# Tuning a minibinder against ribosomal protein bS20

The target is the bacterial small ribosomal subunit protein bS20.

Target sequence: MPNHKSAIKRVRQNEKRRDNNRSNRSRLRTSIKKLRAALAGSNSAEESVTLLPETVSTIDKAVQKGVLHRNAAARYKSRLTTRVNQATAK

Starting binder sequence: PPEYVRAVRRVVRAFREGKLSPGETLGELLIIHFRYEPDAEEFARFVREELEKIGTSKAYLIARIIYLIVVEEAQ

Backbone model:
């Protein structure tokens, strides 16, 4: 059974290297797929649109209170709007 | 535990109890991310774990949007 120990070691090394490469491509593909699935499904797309007014209001109120910097608020609102628009452009 | 953990748990509890709408919950979680500047992937994973305990479609949606916004901004 000595060959079993060597095979386990090679599998572990290959799995680590594959995980690194797959993680980079899988992360990008998963992000796009998750966004489309979350925003393109019949209920998910409508639910995403309904989040916008209250989320934007919460962010804007945080800026007014000095809890959130205006530049950070603009970034979050832009990213949110872009993701929702991508889903509703169908 | 890190302070953002307690803040996230408070927000998720308020959402579960109906004290925050889904949109308010999403906004509050982004404010926590800005305030404490946690590692983006650890933050998104913890937020997802807490929201998955609720198990509703709205909870899953909030968790996914958080990941897409904060992890992609961590470049």

All structures and binding effects described here are computed predictions, not laboratory measurements.

## Round 1

Is changing glutamate 73 to aspartate, in the binder's helix 4, likely to strengthen binding? Yes, the predicted gain is large, and this variant becomes the incumbent, the best design so far.

Glu73 forms a salt bridge with the target's Arg75. Aspartate, one carbon shorter, pairs with target Arg83 instead and still rests against target Arg79. Binder Leu30 also gains a backbone hydrogen bond to target Tyr76. The shorter side chain probably places its charge better among these arginines.

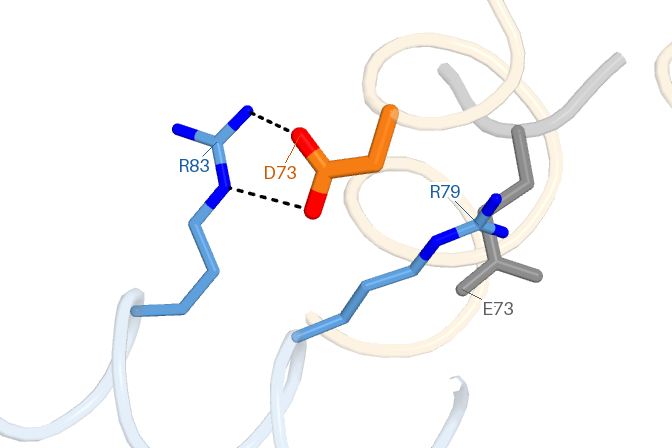
Glutamate 73 (gray) to aspartate (orange), with target Arg79 and Arg83 (blue) and the old binder laid onto the new pose. Here and below, any dashes link polar atoms that lie close in one sampled model; the text counts only contacts that most of the models share.

## Round 2

Are glycine 23 to alanine and glycine 27 to tyrosine in binder helix 2, with serine 57 to tyrosine in helix 4, positive, negative or null for affinity? Most likely strongly negative, so the incumbent stays.

Gly23 makes a backbone hydrogen bond to target Thr55, Gly27 grazes target Thr55 and Thr58, and Ser57 grazes target Glu47. The variant cannot be placed reliably on the target. Side chains at the glycine positions may prevent the helices from approaching closely, but no single replacement can be blamed.

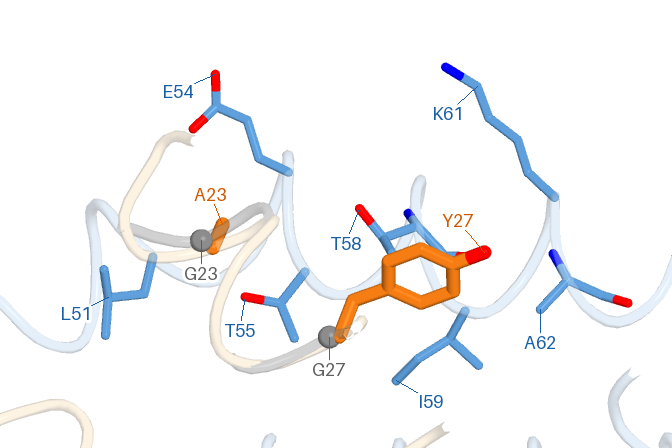
Glycine 23 to alanine and glycine 27 to tyrosine, laid onto the earlier pose near target Glu54, Thr55 and Thr58.

## Round 3

Where does changing arginine 48 to isoleucine, in binder helix 3, land the design relative to the incumbent? Above it in predicted binding, and the replacement is kept.

Arg48 has no lasting contact, whereas Ile48 settles against target Ser31 and Leu35. A branched hydrocarbon plausibly suits that leucine better than a flexible, charged chain does. Binder His33 and Glu41 also gain packing against target Tyr76 and Leu28, respectively, although binder Glu24 now lies near the like charge of target Glu54.

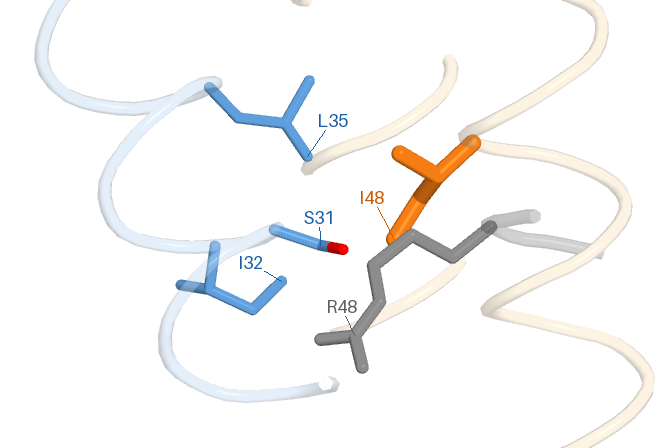
Arginine 48 to isoleucine, with target Ser31, Ile32 and Leu35.

## Round 4

Does the binder gain or lose affinity with glycine 27 to histidine and phenylalanine 34 to threonine in helix 2, plus isoleucine 69 to aspartate in helix 4? It is predicted to lose a great deal, and all three are discarded.

Phe34 nestles among target Leu68, His69, Ala72 and Tyr76, while Ile69 lies against target Arg79 and Leu80. No dependable pose emerges for the variant. Losing the aromatic ring, putting a charge beside a leucine and crowding target Thr55 and Thr58 with histidine could each contribute.

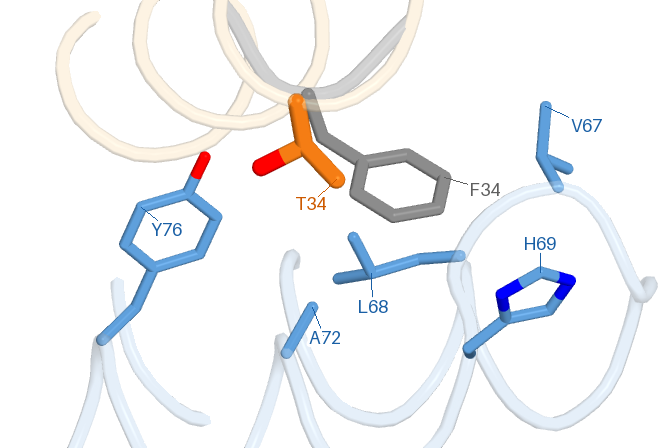
Phenylalanine 34 to threonine, laid onto the earlier pose near target Leu68, His69, Ala72 and Tyr76.

## Round 5

Does changing the binder's isoleucine 69 to valine enhance binding? No, it reduces predicted binding, so isoleucine stays.

Valine still touches target Arg79 and Leu80, but the backbone hydrogen bond to Arg79 disappears. Target Tyr76 also loses its backbone hydrogen bond with binder Leu30 and its packing with binder His33. Isoleucine's extra carbon may help seat both helix 4 and helix 2.

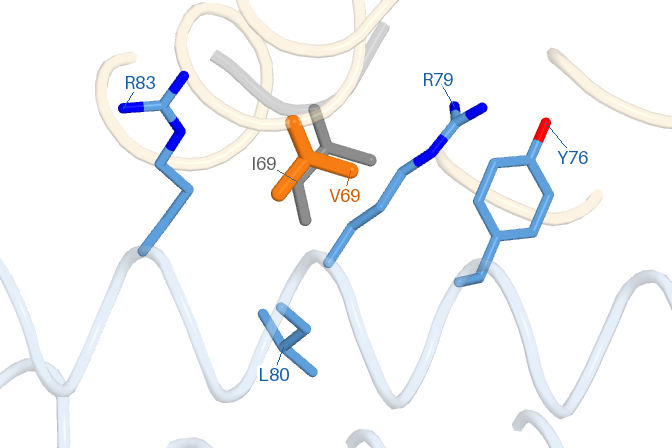
Isoleucine 69 to valine, with target Tyr76, Arg79, Leu80 and Arg83.

## Round 6

Suppose the binder's aspartate 73 changes to asparagine: is binding predicted to drop? Yes, and the incumbent stands.

Asparagine keeps the packing against target Arg79 but cannot form the salt bridge with target Arg83. Binder Ile69 loses its backbone hydrogen bond to Arg79, and binder His33 its packing against target Tyr76. Since aspartate and asparagine are nearly the same size, the missing charge is the likely cause.

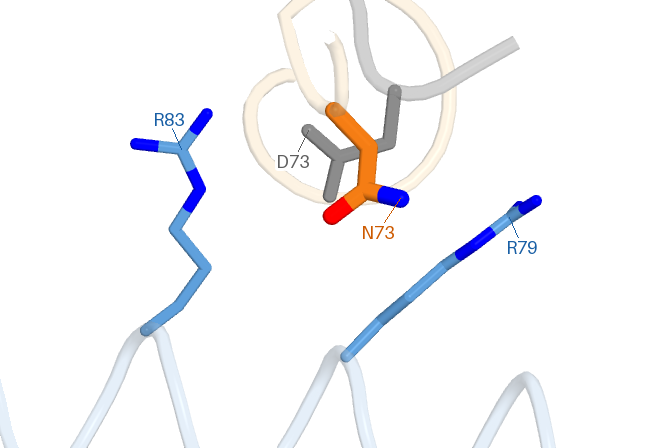
Aspartate 73 to asparagine, with target Arg79 and Arg83.

## Round 7

Are leucine 61 to isoleucine, arginine 64 to glutamate and isoleucine 65 to leucine, all in binder helix 4, likely to strengthen binding? Yes, likely, and all three carry forward.

Position 61 keeps target Glu47 and trades target Leu51 for Ser44 and Ser48. Glu64 retains arginine's packing against target Leu35 and Leu39 and adds a salt bridge to target Arg36. Leu65 rests on target Leu80, which Ile65 only brushes. Complementary charge and a closer fit may both help, but their shares cannot be separated.

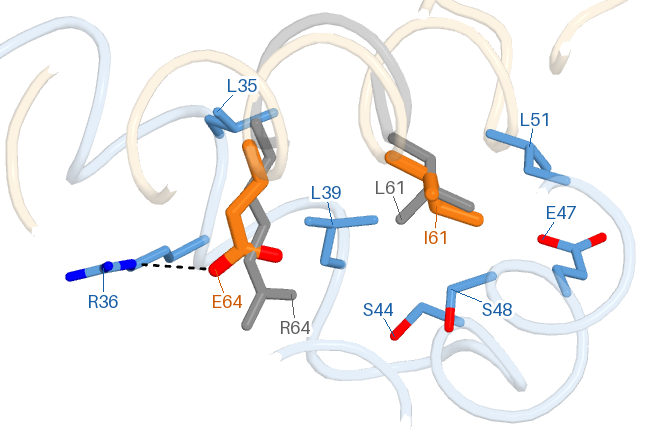
Leucine 61 to isoleucine and arginine 64 to glutamate, with target Leu35, Arg36, Leu39, Ser44, Glu47 and Ser48.

## Round 8

How does glutamate 24 to arginine, in binder helix 2, rate for affinity: positive, negative or null? Null, most likely, and glutamate remains.

Reversing a charge near target Glu54 looks attractive, yet either side chain only skims Glu54 and target Thr58. The position is probably too peripheral to matter much. Binder Glu41 loses its packing against target Arg25 at no evident cost.

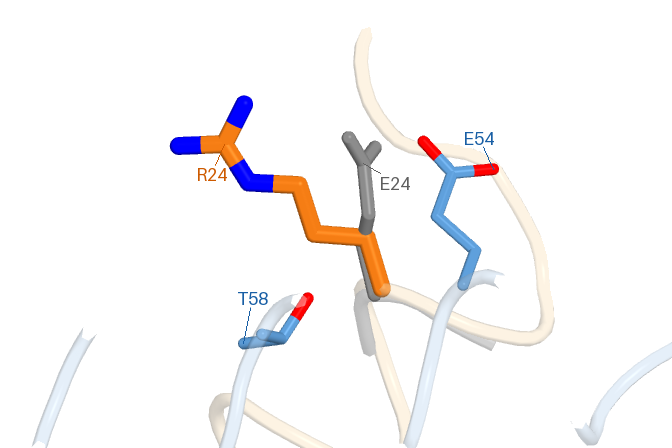
Glutamate 24 to arginine, with target Glu54 and Thr58.

## Round 9

Where does a variant with tyrosine 67 to arginine and leucine 68 to glutamate, in binder helix 4, stand against the incumbent? Below it in predicted binding, so neither is kept.

Tyr67 covers target Leu28 and Ile32. Arginine keeps only Ile32 and brings a positive charge near target Arg36. Position 68 still touches target Arg83, but binder Glu72 shifts its salt bridge from Arg83 to target Arg79. Lost hydrophobic cover, repulsion and rearranged charge pairs are all plausible causes.

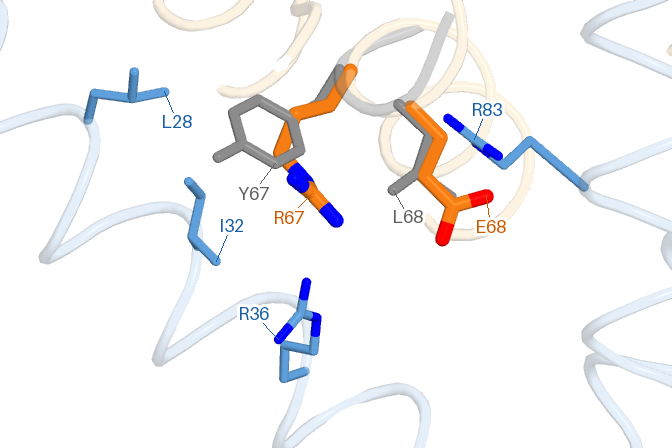
Tyrosine 67 to arginine and leucine 68 to glutamate, with target Leu28, Ile32, Arg36 and Arg83.

## Round 10

Does the binder gain or lose affinity with glutamate 28 to glutamine in helix 2? Neither: computed affinity is about the same, and the incumbent stays.

Both side chains lean on target Thr58. Threonine is uncharged, so this contact probably depends more on shape, which glutamine preserves, than on charge.

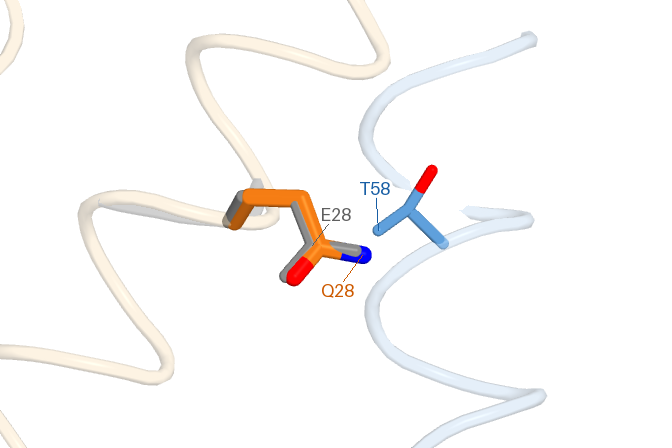
Glutamate 28 to glutamine, with target Thr58.

## Round 11

Do glutamate 41 to tryptophan in binder helix 3, with glutamate 64 to glutamine and leucine 65 to methionine in helix 4, enhance binding? No, they reduce modelled binding and are dropped.

Trp41 still touches target Arg25 and Leu28 but forfeits the salt bridge to Arg25. Gln64 keeps target Leu39 while losing target Leu35 and the bridge to Arg36. Met65 leaves target Leu80 for Arg83 and Val84. Removing acids that face arginines probably hurts, though the repacking could matter too.

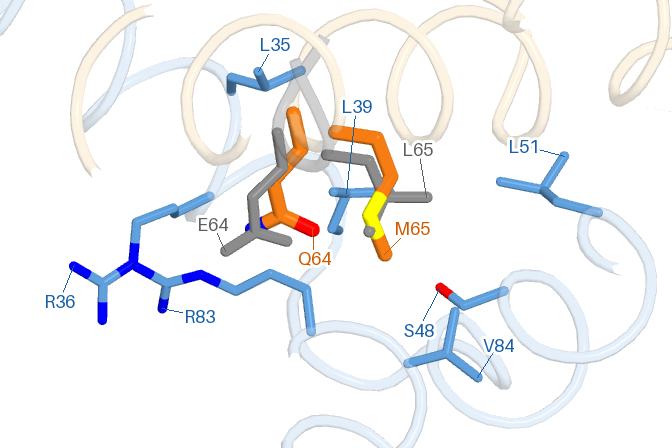
Leucine 65 to methionine and glutamate 64 to glutamine, with target Leu35, Arg36, Leu39, Arg83 and Val84.

## Round 12

If glutamate 42 changes to asparagine in binder helix 3, is binding predicted to drop? No, it is predicted to stay about level, and glutamate is retained.

Glu42 hardly reaches target Asn21 and Asn24, and the shorter asparagine has no persistent contact, so there seems little to lose. Binder Glu41 again gives up its packing against target Arg25 without apparent penalty.

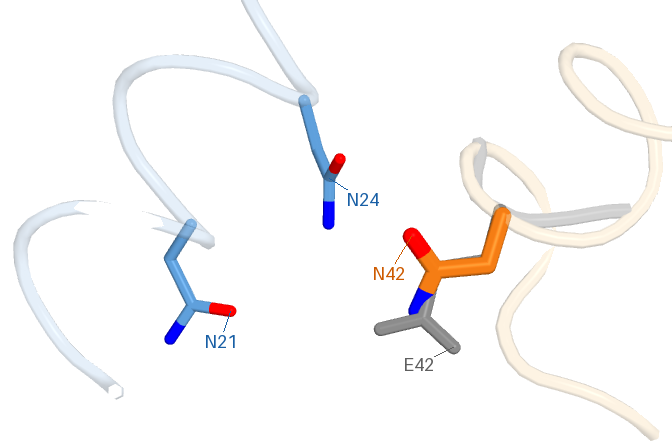
Glutamate 42 to asparagine, with target Asn21 and Asn24.

## Round 13

Are tyrosine 67 to glycine and isoleucine 69 to lysine, in binder helix 4, likely to strengthen binding? No, they probably weaken it greatly, and the incumbent stands.

Glycine leaves target Leu28 and Ile32 almost untouched. Lys69 keeps target Tyr76 but stops packing against target Arg79 and Leu80, and its positive charge sits near that arginine. Binder Leu30 and Phe34 also lose their backbone hydrogen bonds to Tyr76. Disturbing separate hydrophobic patches at once may explain the size of the fall.

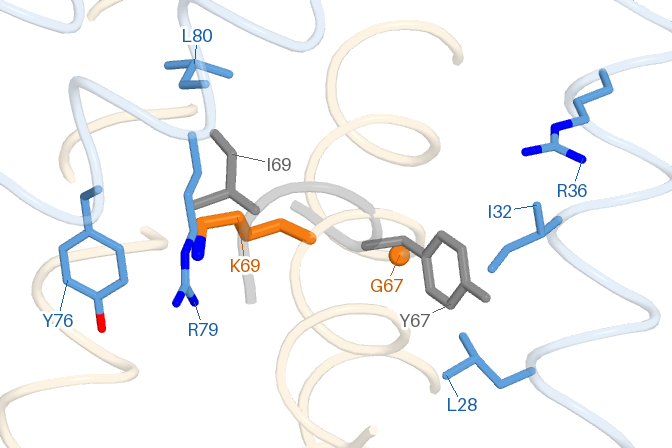
Isoleucine 69 to lysine and tyrosine 67 to glycine, with target Leu28, Ile32, Tyr76, Arg79 and Leu80.

## Round 14

Is leucine 26 to serine, in binder helix 2, positive, negative or null for affinity? Negative, most likely, so leucine stays.

Both residues touch target Thr55, so the contacts do not explain the result. A small polar side chain might leave a gap that leucine fills.

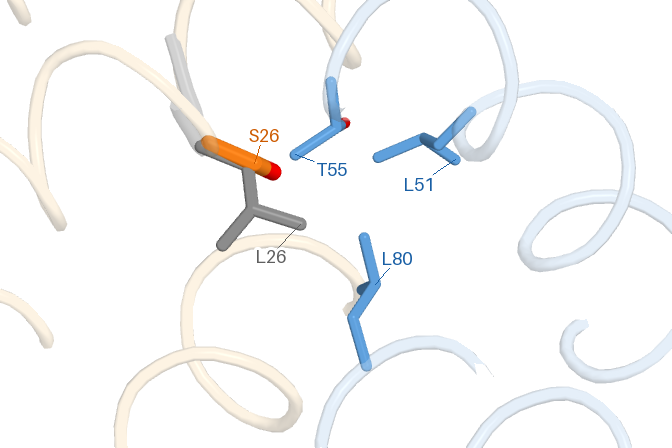
Leucine 26 to serine, with target Leu51, Thr55 and Leu80.

## Round 15

Where do tyrosine 60 to tryptophan, isoleucine 61 to glutamine and tyrosine 67 to isoleucine, in binder helix 4, leave the design? Below the incumbent in predicted binding, and none is adopted.

Trp60 covers target Leu35, Ala38 and Leu39, as tyrosine does. Gln61 keeps target Ser44 and Glu47 but loses Ser48, while Ile67 keeps target Ile32 but loses Leu28. The thinner packing may outweigh a new salt bridge between binder Glu52 and target Lys34.

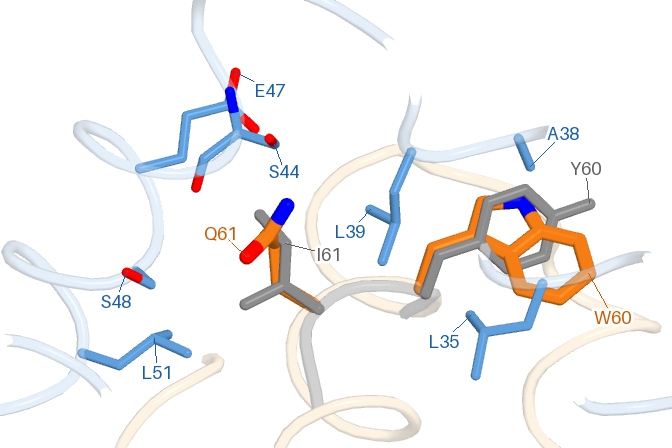
Isoleucine 61 to glutamine and tyrosine 60 to tryptophan, with target Leu35, Ala38, Leu39, Ser44, Glu47 and Ser48.

## Round 16

Does the binder gain or lose affinity with arginine 45 to glutamate in helix 3 and leucine 68 to glutamine in helix 4? It is predicted to gain, and this variant becomes the incumbent.

Arg45 lies against target Arg27, positive beside positive. Glutamate keeps that contact without the repulsion, touches target Leu28, and hydrogen bonds to the Leu28 backbone and to target Ser31. Gln68 rests on target Arg83, as leucine does. The visible changes centre on position 45, but neither replacement is tested alone.

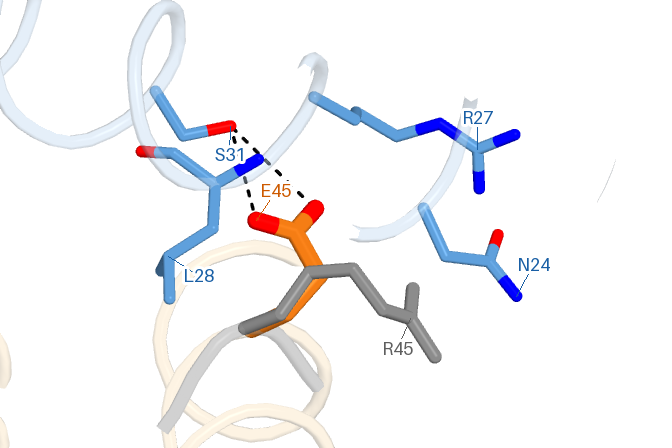
Arginine 45 to glutamate, with target Asn24, Arg27, Leu28 and Ser31.

## Round 17

Does changing phenylalanine 34 to tyrosine, in binder helix 2, enhance binding? No, predicted binding is essentially unaltered, and phenylalanine stays.

Either ring sits among target Leu68, His69, Ala72 and Tyr76, with the backbone hydrogen bond to Tyr76 intact. Tyrosine adds a hydrogen bond to His69, which may only repay the cost of taking its hydroxyl out of water.

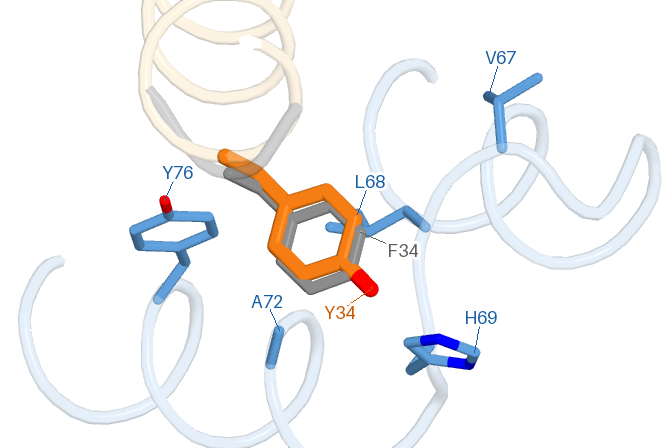
Phenylalanine 34 to tyrosine, with target Leu68, His69, Ala72 and Tyr76.

## What bS20 asks of a binder

The best design overall is the variant from round 16, which also carries the replacements from rounds 1, 3 and 7. Its interface is modelled with confidence, and its predicted binding is far better than the starting design's.

Final binder sequence: PPEYVRAVRRVVRAFREGKLSPGETLGELLIIHFRYEPDAEEFAEFVIEELEKIGTSKAYIIAELIYQIVVEDAQ

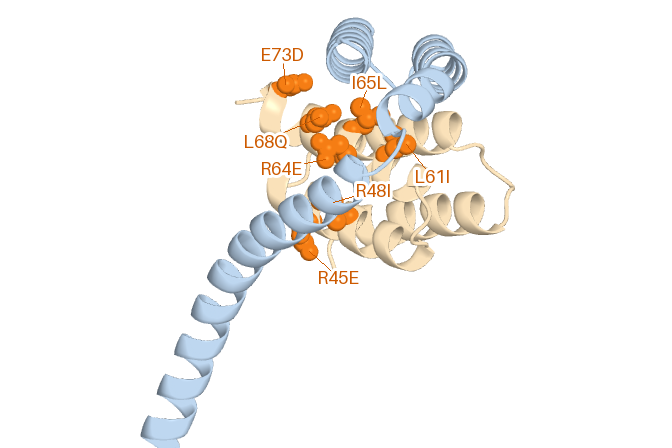
The final complex, with the target pale blue, the binder pale orange and side chains that differ from the start as orange spheres.

The predictions favor acidic side chains facing the target's arginines. The clearest case is binder Asp73 opposite target Arg83, where both length and charge appear to count. Binder Glu64 near target Arg36 and binder Glu45 near target Arg27 fit the pattern, though each arrives alongside other replacements.

They also favor keeping nonpolar surfaces covered: binder Ile48 on target Leu35, binder Ile69 on target Tyr76, Arg79 and Leu80, and leucine rather than serine at binder position 26. Combined replacements suggest, less firmly, an aromatic ring at binder position 34, tyrosine at 67 over target Leu28 and Ile32, isoleucine at 61, leucine at 65, and glycines at 23 and 27 beside target Thr55.

The modelled outcomes argue against adding bulk at those glycines, shrinking or charging binder positions 67 and 69, and neutralizing acids that form salt bridges. Binder positions 24, 28 and 42 tolerate the polar replacements tried, with no predicted gain.